# Tuning a nanobody against a DUF2750 protein

The target, a DUF2750 domain-containing protein from Alteromonadaceae, offers a site with mixed chemistry. A hydrophobic strand lies between an aspartate-bearing turn and a glutamate-rich helix. A binder has to cover the greasy middle while giving the acidic groups on either side suitable partners or access to water.

Target sequence (possibly one domain of the protein): MFPETISDKLADIVVKQSTSLSAEERLALLLQYVTKAQAVWLAKGANGFVMIENGDDIILPVWPHADLVMTWDVAAQSDVTPEQVALSEFLNTWLPGLQANQTGICVFPLSQEDAGIFMTAEELKQSLEEEAK

Starting nanobody: EVQLQASGGGLVQAGGSLRLSCAASRSNFIPPTMGWYRQAPGKQRELVASITVTGRANYPDSVKGRFAISRDNAENTVYLQMNSLKPEDTAVYYCNTKSFSGRQFWGQGTQVTVSS

Computed backbone of the complex, before any changes:
Amino acid sequence: MFPETISDKLADIVVKQSTSLSAEERLALLLQYVTKAQAVWLAKGANGFVMIENGDDIILPVWPHADLVMTWDVAAQSDVTPEQVALSEFLNTWLPGLQANQTGICVFPLSQEDAGIFMTAEELKQSLEEEAK
Amino acid sequence: EVQLQASGGGLVQAGGSLRLSCAASRSNFIPPTMGWYRQAPGKQRELVASITVTGRANYPDSVKGRFAISRDNAENTVYLQMNSLKPEDTAVYYCNTKSFSGRQFWGQGTQVTVSS
């Protein structure tokens, strides 16, 4: 059962329950599931990966499961597809690069009013590594 | 445009304790890093404590073991527990948040005075 077991497809009720979680609960869900599934999901649009701009900040949204990407209101209103990134590539290539560029992370955003936890790429890397131990 | 409201300062005798708090006003933003700085008369503002959204804290040697930073992400509030206070800790204490691009937001400051 999600997030304790790996599944390629989430039942509609599981998606609804996941979107009712708090921002901190969605972070915990991501940490738990991504370390089991060994993958993280991004939103890919026509011109590359979709980012959030907040003033001068650039922020990459991330999700624990493909079926949860489309629960983001921006994704539902655009031509976005979920894109998988293997956890090893995410930890060793993506997060160091994002940190070097001062690009933030937001975890499982739903809407502008509920954008989830914002954290640095290094903080997320450390949290995922600690969870995997 | 984060607004920071700090409170909890005051006068205390050496060896005493104070707890500062600082609430950040933003409906859709939980700062990735929050912190406390202090500035004594005639000195530059210096970091006292910082904390990440997952609770990873950092302290300079001058306060390590005496001060403890914590945060409540649901209330968007950061706290500083100051124990074993010394006259050298007398300063205006400022809470702070920092964006990913390095932009800093500051509270008004609260006076802490430690008498011998």

Every structure and binding outcome here is computed by a predictive model, and none is measured. Residues are numbered sequentially along each chain, without an antibody numbering scheme.

In the starting model, the binder's F29 (CDR1) rests on target F118, and its V53 (CDR2) on target I117 and M119. Binder T52, T54 and R56, also in CDR2, face the helix carrying target E123, while CDR3 reaches target D57. Each trial alters the running best, which at first is this starting design.

## Trial 1: F100L

The binder's F100, in CDR3, lies against target D57, I59, G104, F118, M119 and T120, and its backbone hydrogen-bonds to D57. So, the F100L variant versus the running best: the variant is predicted to bind more weakly.

Leucine keeps the same neighbours and the backbone bond, and binder I30 gains contact with target I117. The likely cost lies in the quality of the fit, since a smaller, branched side chain may fill this space less well than a flat ring. F100 stays.

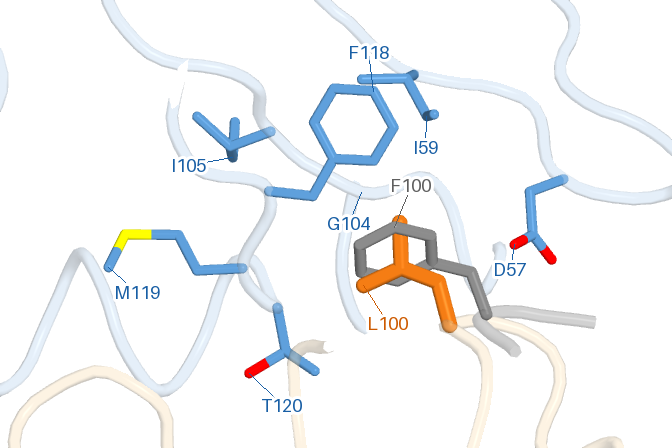
F100L beside target D57, I59, G104, F118, M119 and T120, with the old side chain gray, the new one orange and the target's residues blue. These views use one predicted model apiece and draw its polar contacts as dashes; the text goes by what most predictions agree on, which may be fewer bonds.

## Trial 2: S101N

Next along CDR3, the binder's S101 hydrogen-bonds to target D57 through both backbone and side chain. The model estimates that S101N leaves binding about the same.

The asparagine lets go of D57, instead lying against target Q102 and bonding to it through its own backbone. One polar attachment apparently replaces another of similar worth, and serine is kept.

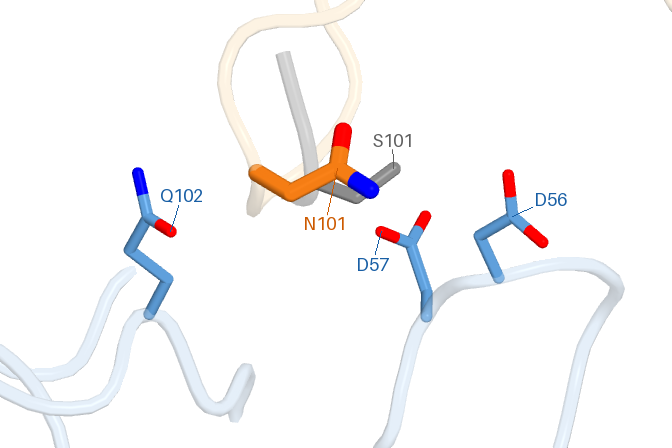
S101N with target D56, D57 and Q102.

## Trial 3: N28E

A change is made to the binder's CDR1: N28E, where the asparagine only grazes target Q112, E113, A115 and F118. The predicted outcome for binding is essentially no change.

Glutamate brushes Q112 and A115 just as lightly. This position probably remains wet enough to accommodate a charge without profiting from it. The substitution is not adopted.

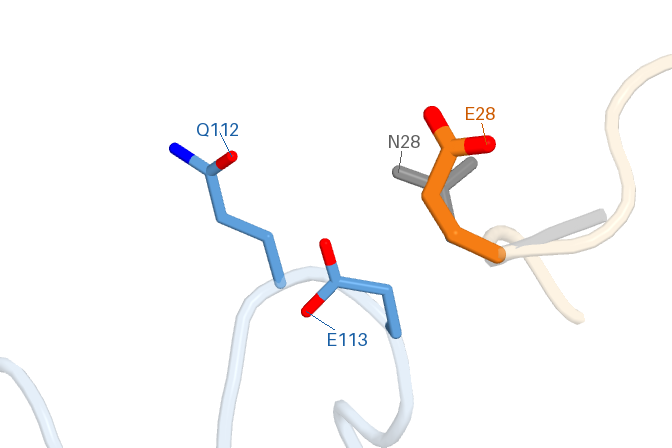
N28E near target Q112 and E113.

## Trial 4: F100Y

F100Y adds a hydroxyl to the binder ring that sits among target I59, G104, F118 and their neighbours. Against the running best, the variant is predicted to bind far more weakly.

The model finds no reliable placement for the nanobody, so there are no new contacts to read. A plausible explanation is that the ring's tip has neither room for an extra atom nor a partner for a buried hydroxyl. Phenylalanine is retained.

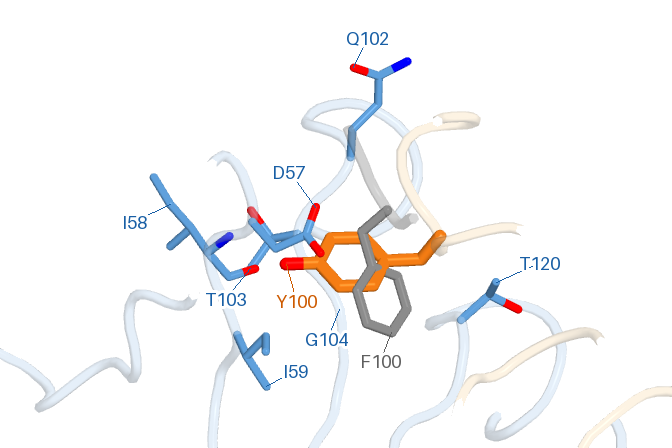
F100Y with target D57, I59, Q102, G104 and T120.

## Trial 5: F100S+S101D

This pair replaces both the binder's F100 ring and the neighbouring serine that bonds to target D57. The model estimates that F100S+S101D greatly diminishes binding.

No trustworthy complex emerges. Serine would leave the ring's space largely empty, and aspartate would put a negative charge beside target D56 and D57. Either could be harmful, but the trial cannot separate them, and both are dropped.

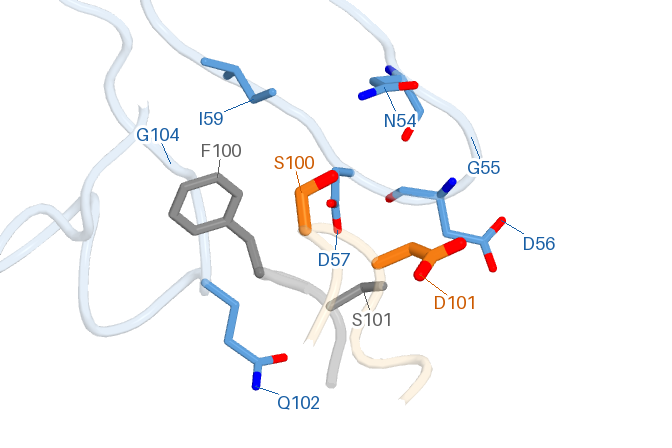
F100S+S101D laid onto the earlier design's pose, near target D56, D57, I59 and G104.

## Trial 6: F100E

The binder now receives F100E, putting a carboxylate where the ring meets target D57, I59, F118 and M119. The predicted outcome is a steep decline in binding.

The docking becomes uncertain. Glutamate would have to shed water to enter largely nonpolar surroundings, with an acidic neighbour in D57, which probably accounts for the loss. The running best is unchanged.

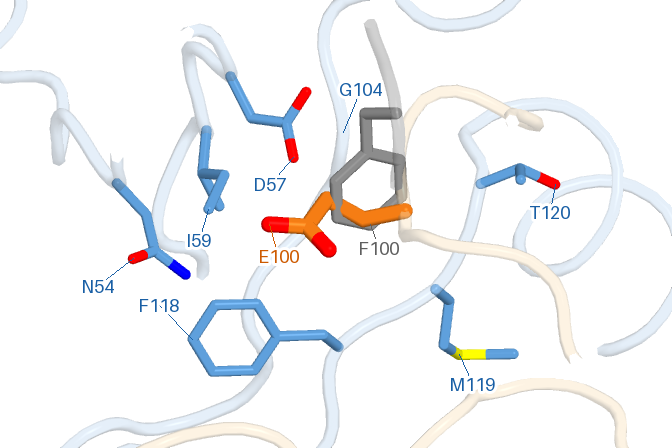
F100E among target D57, I59, G104, F118 and M119.

## Trial 7: F29I+R56N

The binder's F29 rests on target F118. Its R56 forms salt bridges with target E123 and E130 and hydrogen-bonds to Q126 and S127. So, F29I+R56N versus the running best: the variant is expected to bind much more weakly.

The model cannot settle on a binding mode. Asparagine lacks the charge and reach to span the helix's glutamates, while isoleucine gives up an aromatic contact. The loss could come from either or both, and neither is kept.

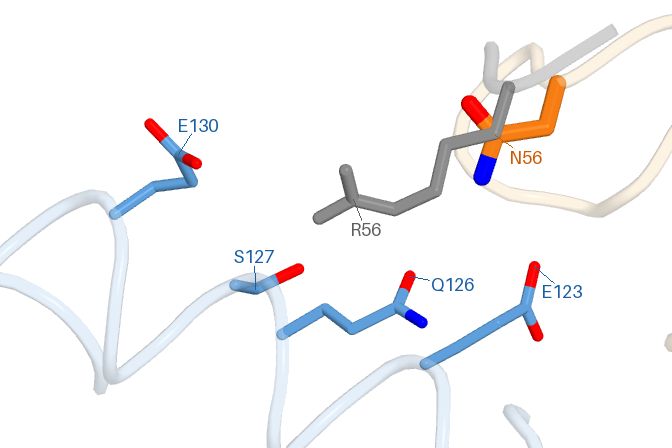
R56N facing target E123, Q126, S127 and E130.

## Trial 8: S99D

The binder's S99, in CDR3, makes only glancing contact with target D57. By the model's estimate, S99D sharply reduces binding.

The variant has no dependable pose. Although serine does little here, an aspartate would bring like charges together, so repulsion from D57 is the likely cause. A light contact does not mean that any replacement is safe. S99D is discarded.

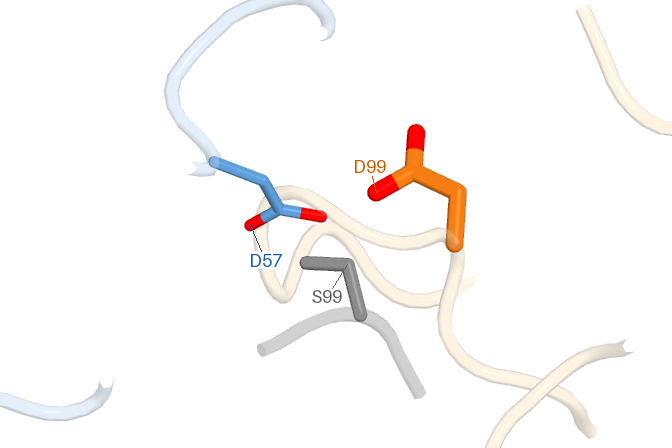
S99D laid onto the earlier design's pose, beside target D57.

## Trial 9: T52R+F100E

Here the binder takes T52R+F100E. T52, in CDR2, lies against target E123 and hydrogen-bonds to it, while F100 occupies its site by I59 and F118. The computed outcome is a large decline in binding.

Again the complex is poorly defined. F100E alone produces a loss of this kind, so the result says only that T52R does not rescue it. Neither substitution goes forward.

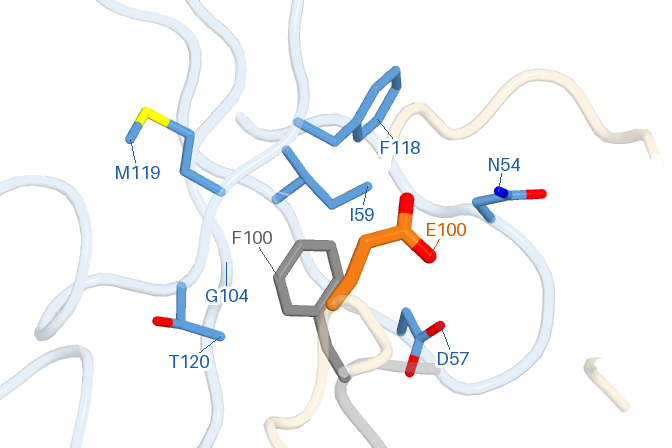
F100E with target D57, I59, F118, M119 and T120.

## Trial 10: F100N

F100N places a small, neutral amide where the binder's ring contacts target I59, G104, F118 and M119. Compared with the running best, predicted binding is far weaker.

No credible pose is found, even without a charge at this position. Taken together, the variants suggest that the site needs nonpolar bulk of a particular shape. F100 remains.

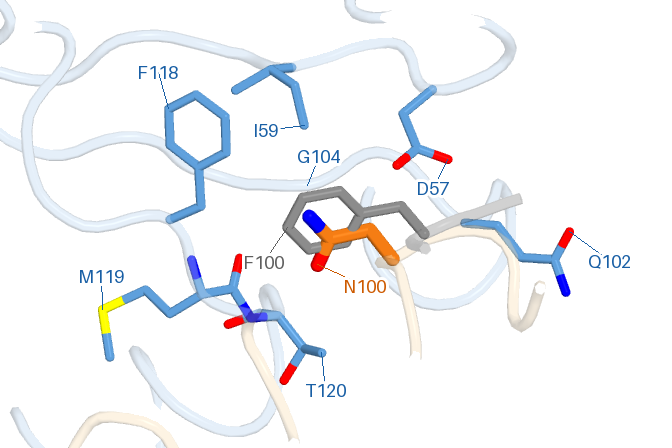
F100N surrounded by target D57, I59, G104, F118 and M119.

## Trial 11: P31A+S101R

The binder's P31, in CDR1, has no consistent contact with the target, while its S101 bonds to target D57. The model estimates that P31A+S101R boosts binding.

A31 also stays clear of the target. R101 keeps the backbone bond to D57, lies along target D56 and D57, and hydrogen-bonds to the backbones of target D56 and N101. A long, positive side chain should suit this acidic turn, though this trial alone cannot assign the credit. The double variant becomes the running best.

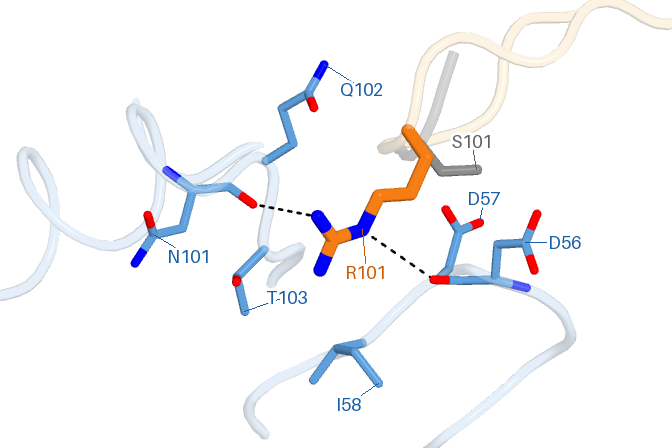
S101R with target D56, D57, N101 and Q102.

## Trial 12: R101S

A reversion is made in the binder: R101S, removing the arginine that lies along target D56 and D57 while leaving A31 in place. The predicted outcome is a decline in binding.

Serine bonds to D57 and touches D56, but the bonds to the backbones of target D56 and N101 disappear. So does a salt bridge between binder R103 and target D56. This isolates the arginine's contribution, which probably comes from its reach and charge. R101 stays.

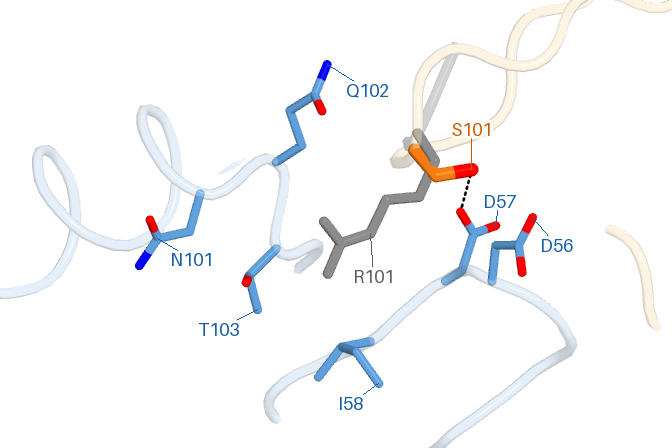
R101S near target D56, D57, N101 and Q102.

## Trial 13: S99M

S99M lengthens the binder serine that just brushes target D57. So, this variant versus the running best: it is predicted to bind more tightly.

Methionine reaches target F118. CDR1 also gains backbone-to-backbone hydrogen bonds, from binder N28 to target A115 and from binder I30 to target G116 and F118. Meanwhile R101 stops packing against D57, and binder R103 loses its salt bridge to D56.

Unlike aspartate, methionine adds nonpolar surface without charge, and it may help seat CDR1 along the target's strand. S99M joins the running best.

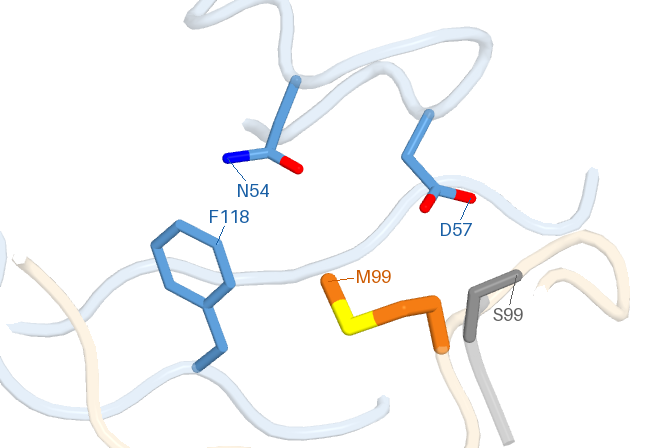
S99M with target N54, D57 and F118.

## Trial 14: T54L

The binder's T54, in CDR2, touches and hydrogen-bonds to target E123. According to the model, T54L makes no appreciable difference to binding.

Leucine contacts target L27, M119 and E123, and bonds to E123 through its backbone, while binder R56 loses its packing against target Q126. The added hydrophobic contact seems to offset the loss of that packing and of threonine's hydroxyl. T54 is kept.

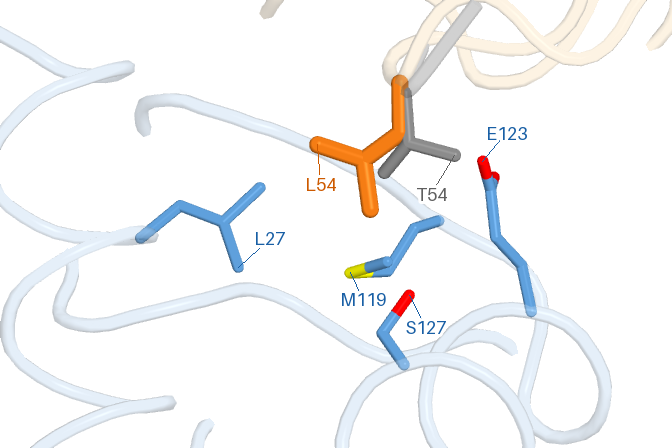
T54L among target L27, M119, E123 and S127.

## Trial 15: P32F

The next change to the binder is P32F, at a CDR1 proline that sits against target F118 and M119. The expected outcome is a severe decline in binding.

The model no longer places the nanobody with confidence. A large ring may not fit where the compact proline already meets the target, and the loop may also depend on proline's rigidity. P32 is retained.

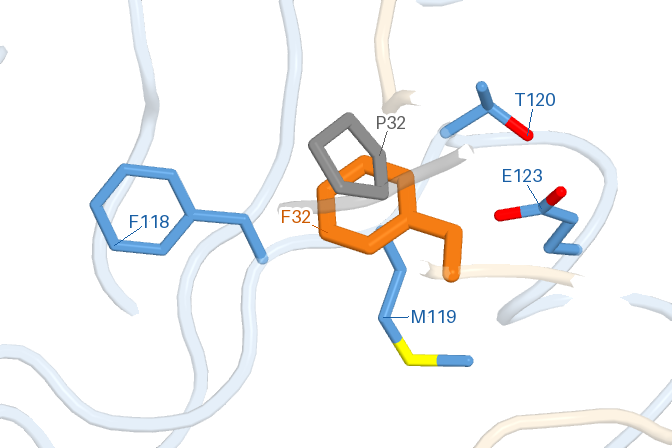
P32F beside target F118, M119, T120 and E123.

## Trial 16: A31F

In the running best, the binder's A31 makes only faint contact with target F118. Set against that design, the A31F variant is predicted to bind more tightly.

The phenylalanine is likewise hardly in touch with F118, and the only added contact is between binder M99 and target D57. The contacts do not really explain the gain, though an indirect effect on the loops is possible. A31F is carried forward.

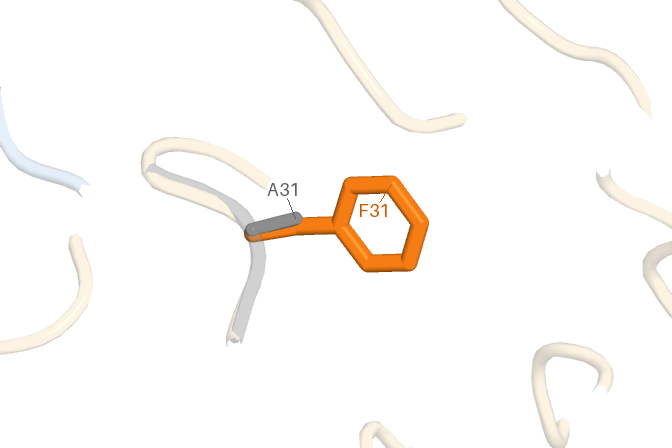
A31F, with no target residue close enough to be drawn.

## The resulting design

The best design overall is P31F+S99M+S101R relative to the start. It has a confidently modelled interface and far stronger predicted binding than the starting nanobody.

Final sequence: EVQLQASGGGLVQAGGSLRLSCAASRSNFIFPTMGWYRQAPGKQRELVASITVTGRANYPDSVKGRFAISRDNAENTVYLQMNSLKPEDTAVYYCNTKMFRGRQFWGQGTQVTVSS

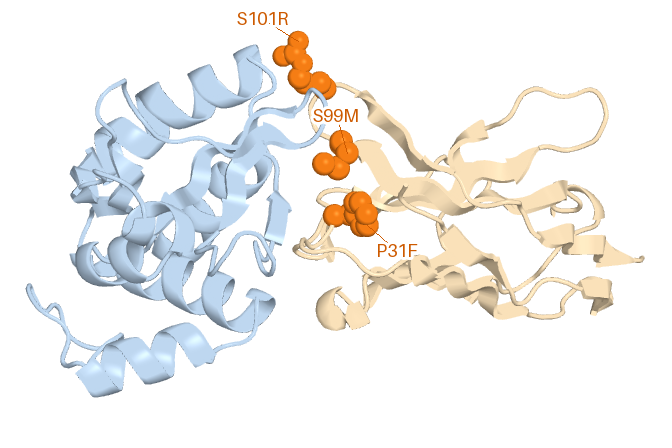
The whole final complex, with the target pale blue, the binder pale orange and the side chains that differ from the start as orange spheres.

## What this target wants

At the hydrophobic centre, the predictions favor phenylalanine at binder position 100, where every replacement tried does worse. They also favor methionine at 99 and the compact proline at 32, both against target F118. Binder F29 and V53 add further cover, and the backbones of N28 and I30 pair with target A115, G116 and F118. Phenylalanine at 31 is preferred to alanine for reasons that remain unclear.

At the acidic edges, the modelled interface uses positive charges and hydrogen-bond donors. Binder R101 is favored beside target D56 and D57, and R103 ends up forming a salt bridge with D57. On the helix, binder R56 spans E123 and E130, and T52 bonds to E123, although neither is tested alone. Binder positions 28 and 54 tolerate the alternatives tried.

The predictions argue against a smaller or more polar residue at binder position 100, even tyrosine, against a bulky ring at 32, and against acidic side chains in CDR3 near target D57.